The binder covers a patch of a LytTR family DNA-binding domain-containing protein from Lactobacillus delbrueckii, where a helix lies beside a short strand. The helix presents hydrophobic side chains flanked by charged ones and runs into a C-terminal loop, while the strand offers backbone groups for hydrogen bonding.

Target sequence: MGDQSCIYTADQKVISSEPLKYWEKQLDSALFGRVSRQYIVAYQHISDLKHNQLYLAGLKQPIQLPRRQVKAVEAAWLDYLRFYAQPL

The binder is a nanobody, starting from this sequence: QVQLVESGGGLVQAGGSLRLSCAASGSIESILEMGWYRQAPGKQRELVAAISSLDSIEYADSVKGRFTISRDNAKNTVYLQMNSLKPGDTAVYYCNLIAKVRDRNLNYWGQGTQVTVSS

A model of the two together, with the target as the first chain:
Amino acid sequence: MGDQSCIYTADQKVISSEPLKYWEKQLDSALFGRVSRQYIVAYQHISDLKHNQLYLAGLKQPIQLPRRQVKAVEAAWLDYLRFYAQPL
Amino acid sequence: QVQLVESGGGLVQAGGSLRLSCAASGSIESILEMGWYRQAPGKQRELVAAISSLDSIEYADSVKGRFTISRDNAKNTVYLQMNSLKPGDTAVYYCNLIAKVRDRNLNYWGQGTQVTVSS
């Protein structure tokens, strides 16, 4: 319940018994970010951010972000895109 | 299919002003961010200013208070007003676009425009 975490990877959603604090320390912060109390996402899977709704590739339901988190999540995602979403 | 056209560069005396423009065209589903980077000879390319679709703005510390980024959403165009120019601002300025194209978020670069500030 509160101890479970959800990590969105390239191909799937992963549910883990480890708390999100553990995964925040283990994952590369340039590639993954905590977007709410319940979710860490891989930036490469974000398809869009509209208002406070974070859209992930392959998922029908967006993740609703806390209002105060929107700007920080946008900034981190754009930093990722500046360095990693290069044209070939 | 996606093109960036920069304009507005040139030679200007120190203390002068220039305004750069960059228009994005092609099959763009949405723009996530537009901005300006610059590269001087012998230096790495650096961010100058960027503006996101949510109106978040970032400036390099070296240009704060002198440069202003703005955009025109109807024209998919970003502007950089450069005031109080210094010789250290001499560089090639590149327009940058992060956009959703064919359901992918991609990073595009213009060919660059030279800005030269003489003392």

Numbering is sequential along each chain and follows no antibody scheme. At the start, binder Leu32, Glu33 and Ile98 cover the target's Trp77, Leu78 and Leu81. On either side, binder Ser52 and Ser56 hydrogen bond to target Glu74, and binder Glu33 and Glu58 form salt bridges with target Arg82.

All structures and binding outcomes here are computational predictions, not laboratory measurements. Each trial makes one edit to the reference, meaning the best design so far.

## Trial 1: Asn107 to Pro

Changing Asn107 to Pro in CDR3 leaves the ranking about the same. The asparagine hydrogen bonds to the backbone of target Leu81 and Arg82 and touches Ala85, whereas proline rests against Leu81 and Arg82. Target Arg82 also exchanges its salt bridge with binder Glu58 for hydrogen bonds with binder Tyr37 and Asn96. Gains and losses appear to balance, and the starting design remains the reference.

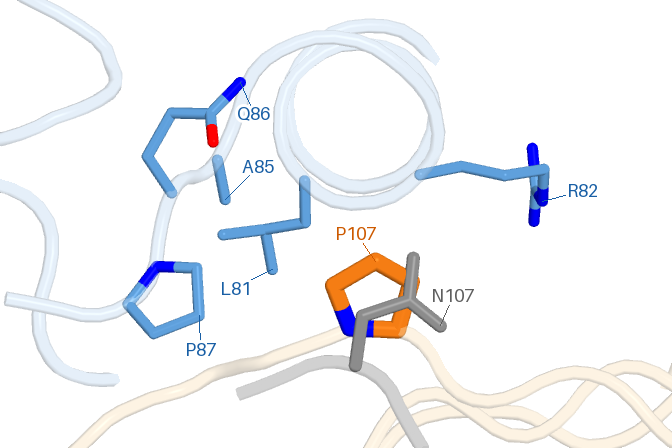
Asn107 to Pro, with the old side chain in gray, the new one in orange, and target residues including Leu81, Arg82 and Ala85 in blue. Dashes in these pictures mark polar contacts in a single prediction; the text follows the consensus of the predictions, so the two can differ.

## Trial 2: Lys100 to Arg

Lys100 to Arg, in CDR3, scores level with the reference and is not kept. Lysine makes a salt bridge with target Asp48 and a hydrogen bond to the backbone of Ser47; arginine simply lies against Ser47. This suggests that the lysine's polar contacts contribute little.

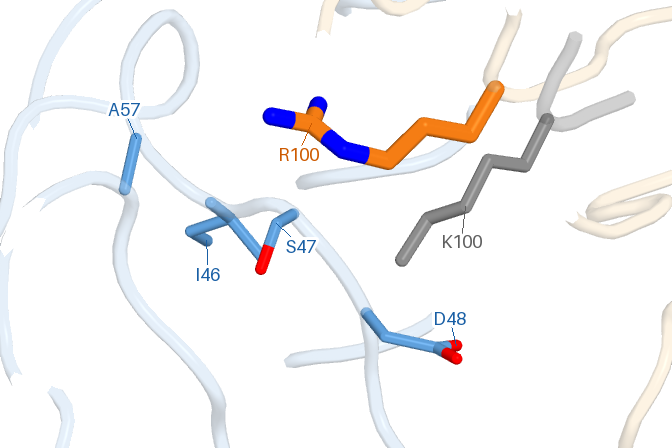
Lys100 to Arg, beside target Ile46, Ser47 and Asp48.

## Trial 3: Ser56 to Thr

The predicted effect of Ser56 to Thr in CDR2 is neutral, so serine stays. Both side chains offer a hydroxyl to target Glu74, and the hydrogen bond survives. The extra methyl group seems to fit without adding anything.

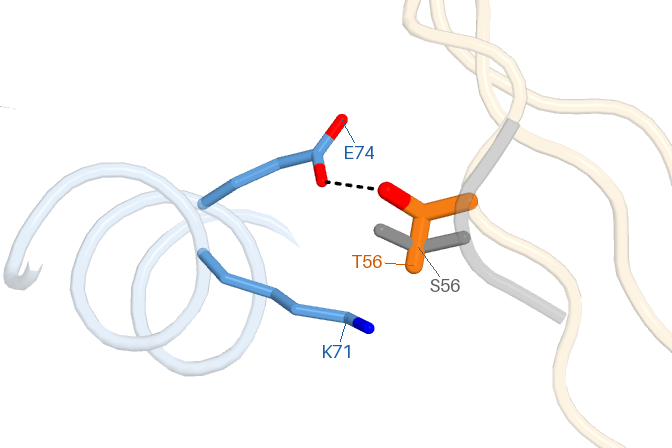
Ser56 to Thr, with target Lys71 and Glu74.

## Trial 4: Asn105 to Met

Asn105 to Met, in CDR3, ranks worse and is discarded. Asparagine hydrogen bonds to the backbone of target Ile46 and Ser47 while touching Leu81. Methionine keeps Leu81 and reaches target Trp77, but has no side-chain donor for those bonds. Added hydrophobic contact apparently cannot replace them.

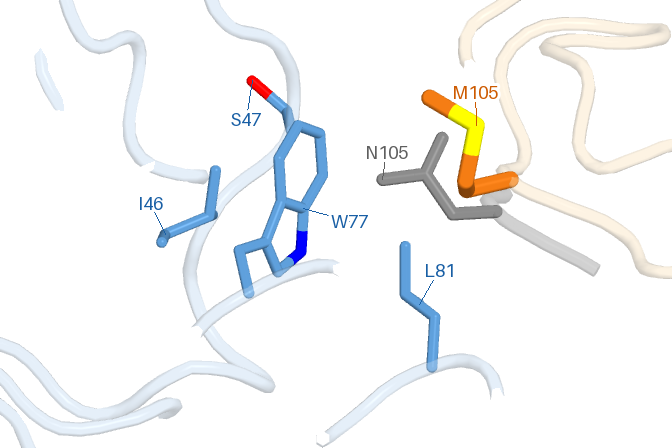
Asn105 to Met, among target Ile46, Ser47, Trp77 and Leu81.

## Trial 5: Ser30 to Arg

With Ser30 to Arg in CDR1, predicted affinity increases. Serine hardly reaches target Asp48. The longer, positively charged arginine forms a salt bridge with it, lies along Asp48 and Lys50, and hydrogen bonds to the backbone of Leu49. Binder Lys100 loses its own salt bridge to Asp48, but the broader hold on the strand probably outweighs that. This design becomes the reference.

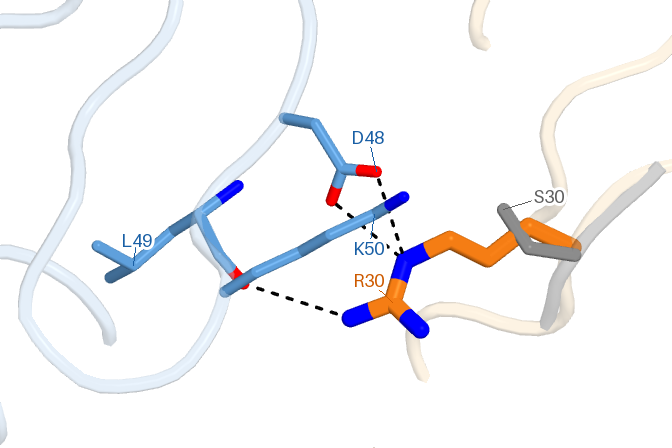
Ser30 to Arg, alongside target Asp48, Leu49 and Lys50.

## Trial 6: Ser52 to Asn

Ser52 to Asn, in CDR2, scores far below the reference and is dropped. The serine's hydrogen bond to target Glu74 gives way to a contact with Leu78. Binder Ser56 also loses its bond to Glu74, and binder Leu54 leaves target Leu49. The larger side chain probably disturbs the seating of the whole loop.

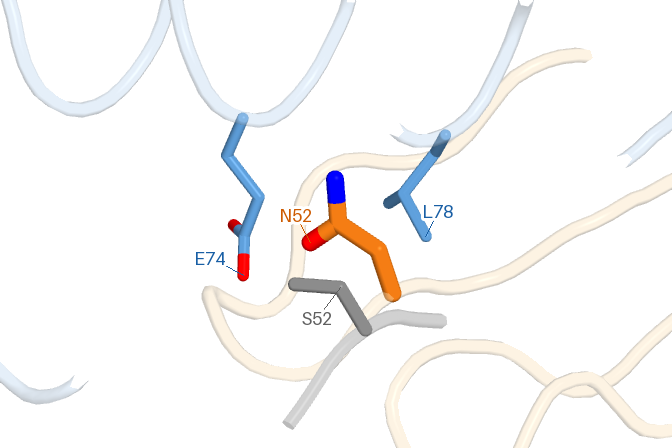
Ser52 to Asn, with target Glu74 and Leu78.

## Trial 7: Ser56 to Lys

The predicted effect of Ser56 to Lys is negative, and the reference stands. The hydrogen bond to target Glu74 disappears, and lysine only grazes Glu74 and Lys71. Opposite charges do not guarantee a salt bridge: lysine may be too long here, or be repelled by target Lys71.

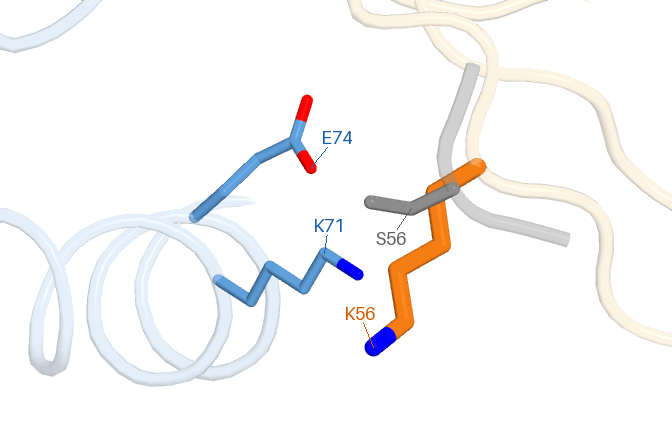
Ser56 to Lys, near target Lys71 and Glu74.

## Trial 8: Asn107 to Val

Asn107 to Val ranks about even with the reference and is not adopted. Hydrogen bonds to the backbone of target Leu81, Arg82 and Ala85 are replaced by packing against Leu81 and Arg82, and binder Ile98 gains contact with target Leu78. As with proline, nonpolar contact seems a fair substitute.

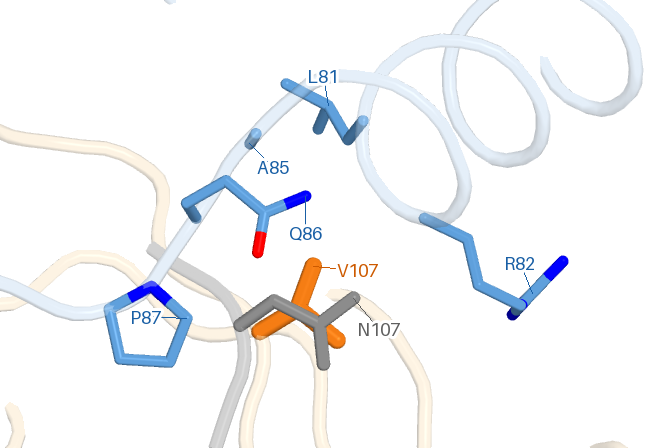
Asn107 to Val, next to target Leu81, Arg82 and Ala85.

## Trial 9: Arg30 to Asn

Predicted affinity decreases on changing Arg30 to Asn. The shorter, neutral side chain only brushes target Asp48, giving up the salt bridge, the contact with Lys50 and the bond to the Leu49 backbone. Reach and charge both seem useful here, and arginine is retained.

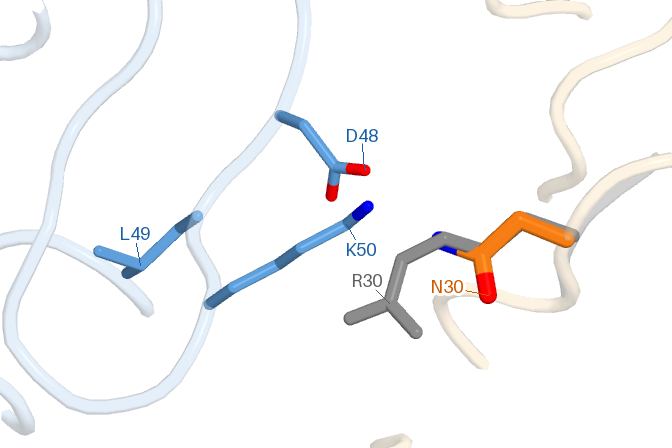
Arg30 to Asn, with target Asp48, Leu49 and Lys50.

## Trial 10: Leu32 to His

Leu32 to His, in CDR1, is superior by the score and enters the reference. Leucine contacts target Trp77; histidine keeps that contact and adds Asp48, although binder Lys100 loses its bond to the target's Ser47 backbone. A compact, polar ring plausibly suits a site between an aromatic residue and an acidic one.

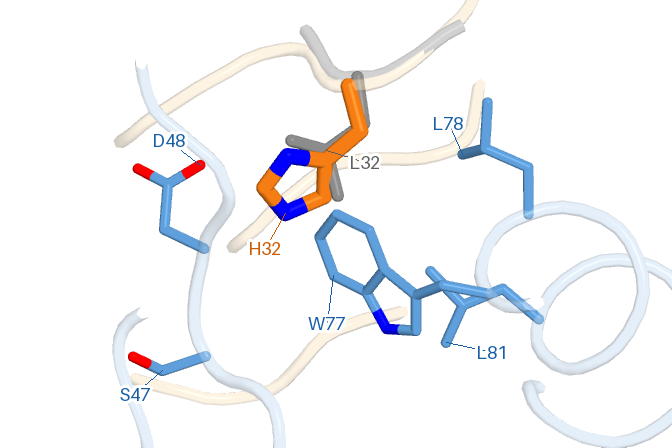
Leu32 to His, with target residues including Asp48 and Trp77.

## Trial 11: Glu33 to Asp

Shortening Glu33 to Asp in CDR1 makes no clear difference to the score, so glutamate stays. Either acid touches target Leu78 and pairs with Arg82. Binder Tyr37 and Asn96 gain hydrogen bonds to Arg82, perhaps offsetting the lost links from binder Glu58, Ser56 and His32 to the target.

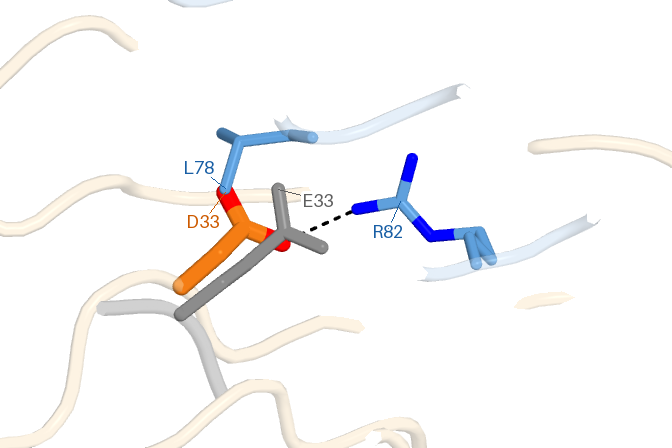
Glu33 to Asp, beside target Leu78 and Arg82.

## Trial 12: Ile98 to Thr

Predicted affinity is essentially unchanged by Ile98 to Thr in CDR3, and the edit is set aside. Isoleucine spans target Leu81 and Arg82, while the smaller threonine meets only Leu81. New hydrogen bonds, from binder Tyr37 to target Arg82 and from binder Asn107 to target Gln86, may compensate.

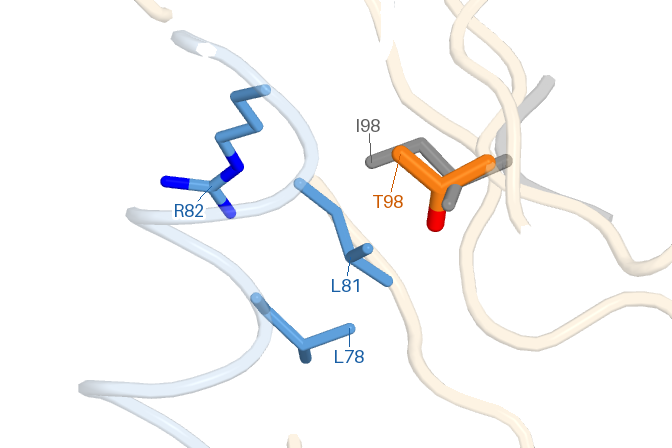
Ile98 to Thr, with target Leu78, Leu81 and Arg82.

## Trial 13: Asn105 to Gly

Asn105 to Gly is inferior by the score and is not kept. Without a side chain, the position loses its hydrogen bond to the target's Ile46 backbone and most of its contact with Leu81. Together with the methionine result, this points to the amide's backbone bonding as the useful feature.

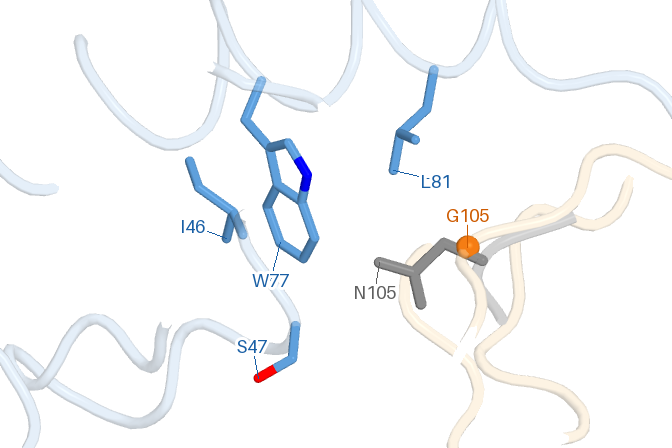
Asn105 to Gly, near target Ile46, Ser47 and Leu81.

## Trial 14: His32 to Trp

His32 to Trp scores below the reference, so histidine remains. Tryptophan keeps target Asp48 and Trp77 and adds Leu81. However, binder Arg30 loses its packing along the strand and sits near the like charge of target Lys50, and binder Asn105 loses its bond to target Ile46. The bulky ring seems to gain contact at its neighbours' expense.

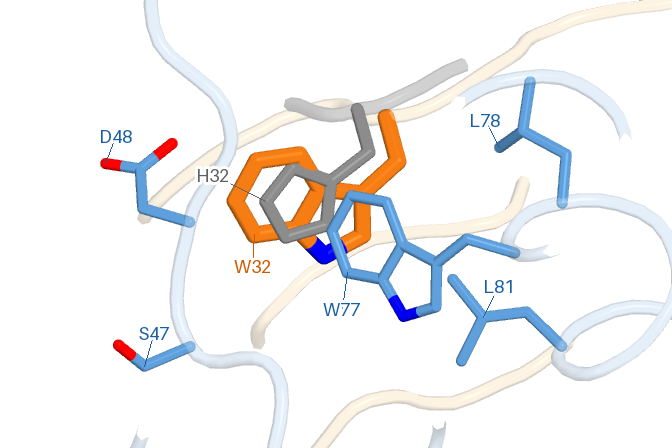
His32 to Trp, among target Asp48, Trp77 and Leu81.

## Trial 15: Asn107 to Asp

Asn107 to Asp ranks far worse and is rejected. In the reference, asparagine hydrogen bonds to the backbone of target Arg82 and lies against Ala85 and Gln86; aspartate makes only glancing contact with Leu81 and Arg82. Since proline and valine are tolerated, the lost bond alone is an unlikely cause. A negative charge facing the carbonyl oxygens at the helix end is a more plausible one.

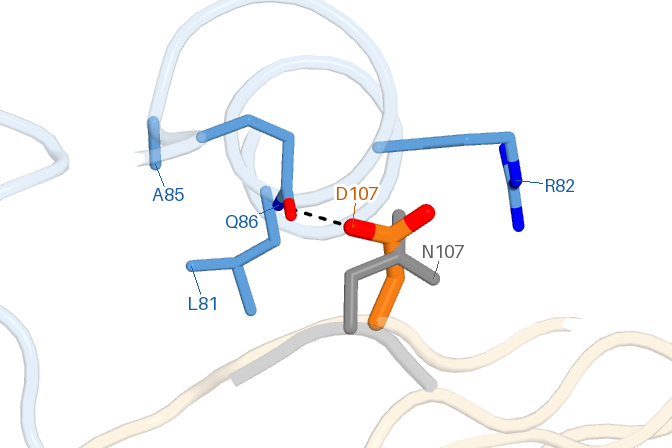
Asn107 to Asp, with target Leu81, Arg82, Ala85 and Gln86.

## Trial 16: Leu106 to Ala

The predicted effect of Leu106 to Ala in CDR3 is positive, and the edit is carried forward. Leucine scarcely meets target Ala85, whereas alanine sits against the terminal Leu88. Binder Val101 and Arg102 also gain contact with Leu88, and binder Asn107 forms a backbone-to-backbone hydrogen bond with target Gln86. Removing bulk probably lets the target's tail settle against CDR3.

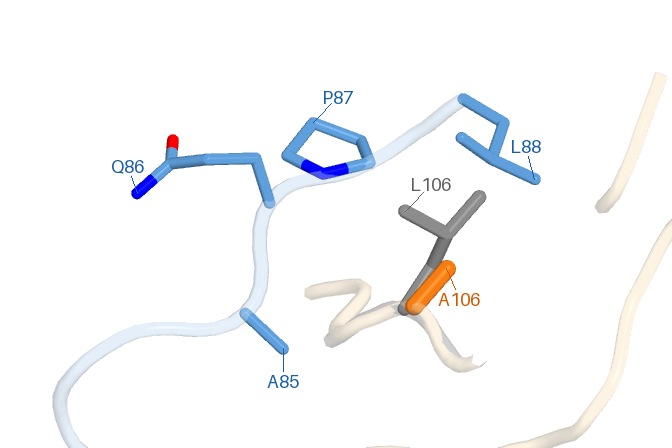
Leu106 to Ala, alongside target Ala85, Gln86, Pro87 and Leu88.

## Trial 17: Ala106 to Ser

With Ala106 to Ser, predicted affinity decreases, and alanine stays. Serine loses target Leu88 and finds no lasting contact. The hydrogen bonds from binder Asn107 and Tyr108 to the backbone of target Gln86 and Leu88 go too. Small size seems insufficient unless the side chain is also nonpolar.

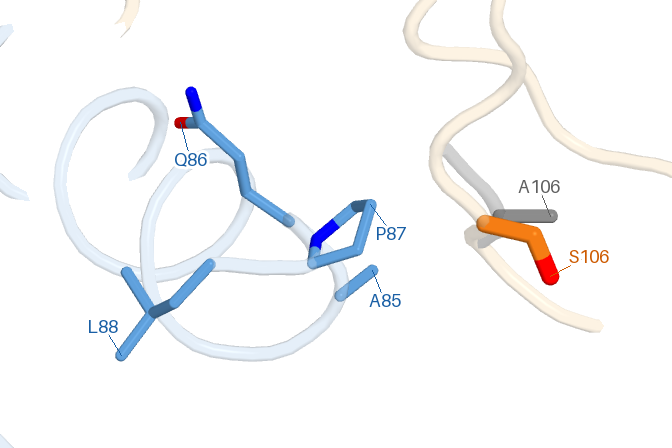
Ala106 to Ser, with the target segment from Ala85 to Leu88.

## Trial 18: His32 to Arg

His32 to Arg has a large negative predicted effect and is discarded. Arginine retains target Asp48 and Trp77, adding a salt bridge to Asp48 and a hydrogen bond to the Ser47 backbone. Meanwhile binder Arg30 loses its packing against target Asp48 and Lys50 and its bond to Leu49. The two arginines probably compete for the same stretch of strand.

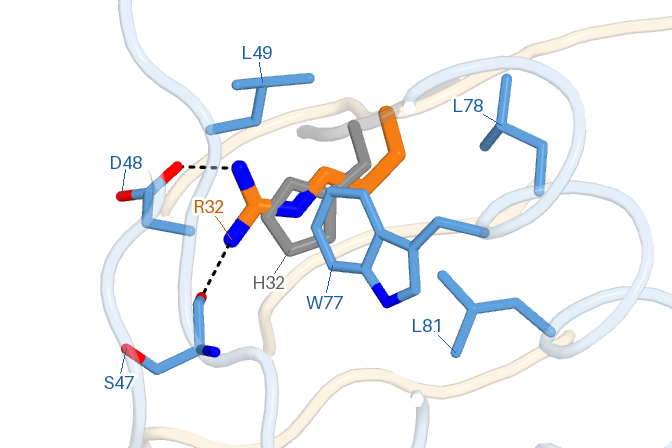
His32 to Arg, near target Ser47, Asp48, Leu49 and Trp77.

## Trial 19: His32 to Ile

His32 to Ile ranks worse, leaving the reference as it is. Like the original leucine, isoleucine touches target Trp77 but misses Asp48. Binder Arg30 also loses its bond to the target's Leu49 backbone, and binder Asn105 its contact with target Leu81. An aliphatic side chain appears to serve only the hydrophobic half of this site.

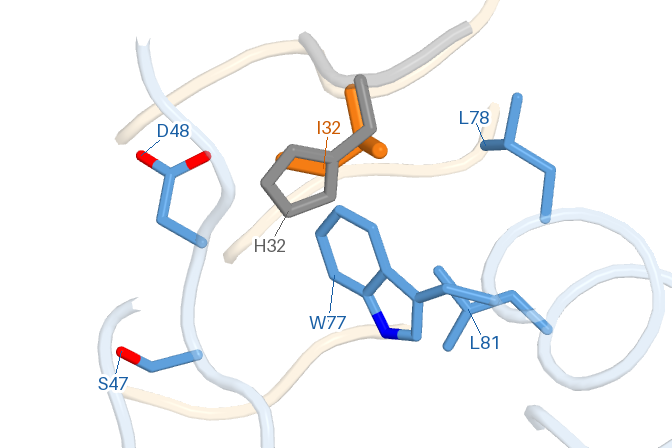
His32 to Ile, with target residues including Asp48, Trp77 and Leu81.

## The resulting design

The best design carries Ser30 to Arg, Leu32 to His and Leu106 to Ala. It ranks far better than the start, and its interface is predicted with confidence.

Final sequence: QVQLVESGGGLVQAGGSLRLSCAASGSIERIHEMGWYRQAPGKQRELVAAISSLDSIEYADSVKGRFTISRDNAKNTVYLQMNSLKPGDTAVYYCNLIAKVRDRNANYWGQGTQVTVSS

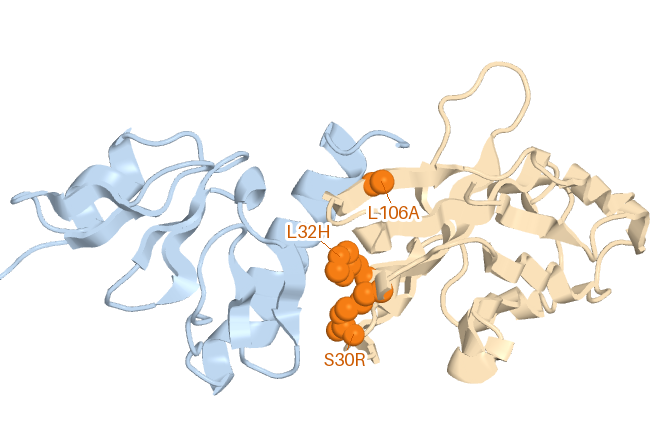
The whole final complex, with the target in pale blue, the binder in pale orange and the side chains that differ from the start as orange spheres.

## What this target wants from a binder

Along the target's strand, the predictions favor a long, positive side chain at binder position 30 to engage target Asp48, and an asparagine at binder position 105 to bond to the nearby backbone. Between target Asp48 and Trp77, they favor histidine at binder position 32 over aliphatic residues, a larger ring or another arginine.

On the helix, they favor small hydroxyl side chains facing target Glu74: serine at binder position 52, and serine or threonine at 56. Either acid at binder position 33 pairs with target Arg82. At the target's tail, alanine is preferred at binder position 106, while 107 accepts asparagine, proline or valine.

The largest predicted penalties come from asparagine at binder position 52, aspartate at 107 and arginine at 32. More generally, the predictions favor side chains that add contacts while leaving their neighbours' important ones in place.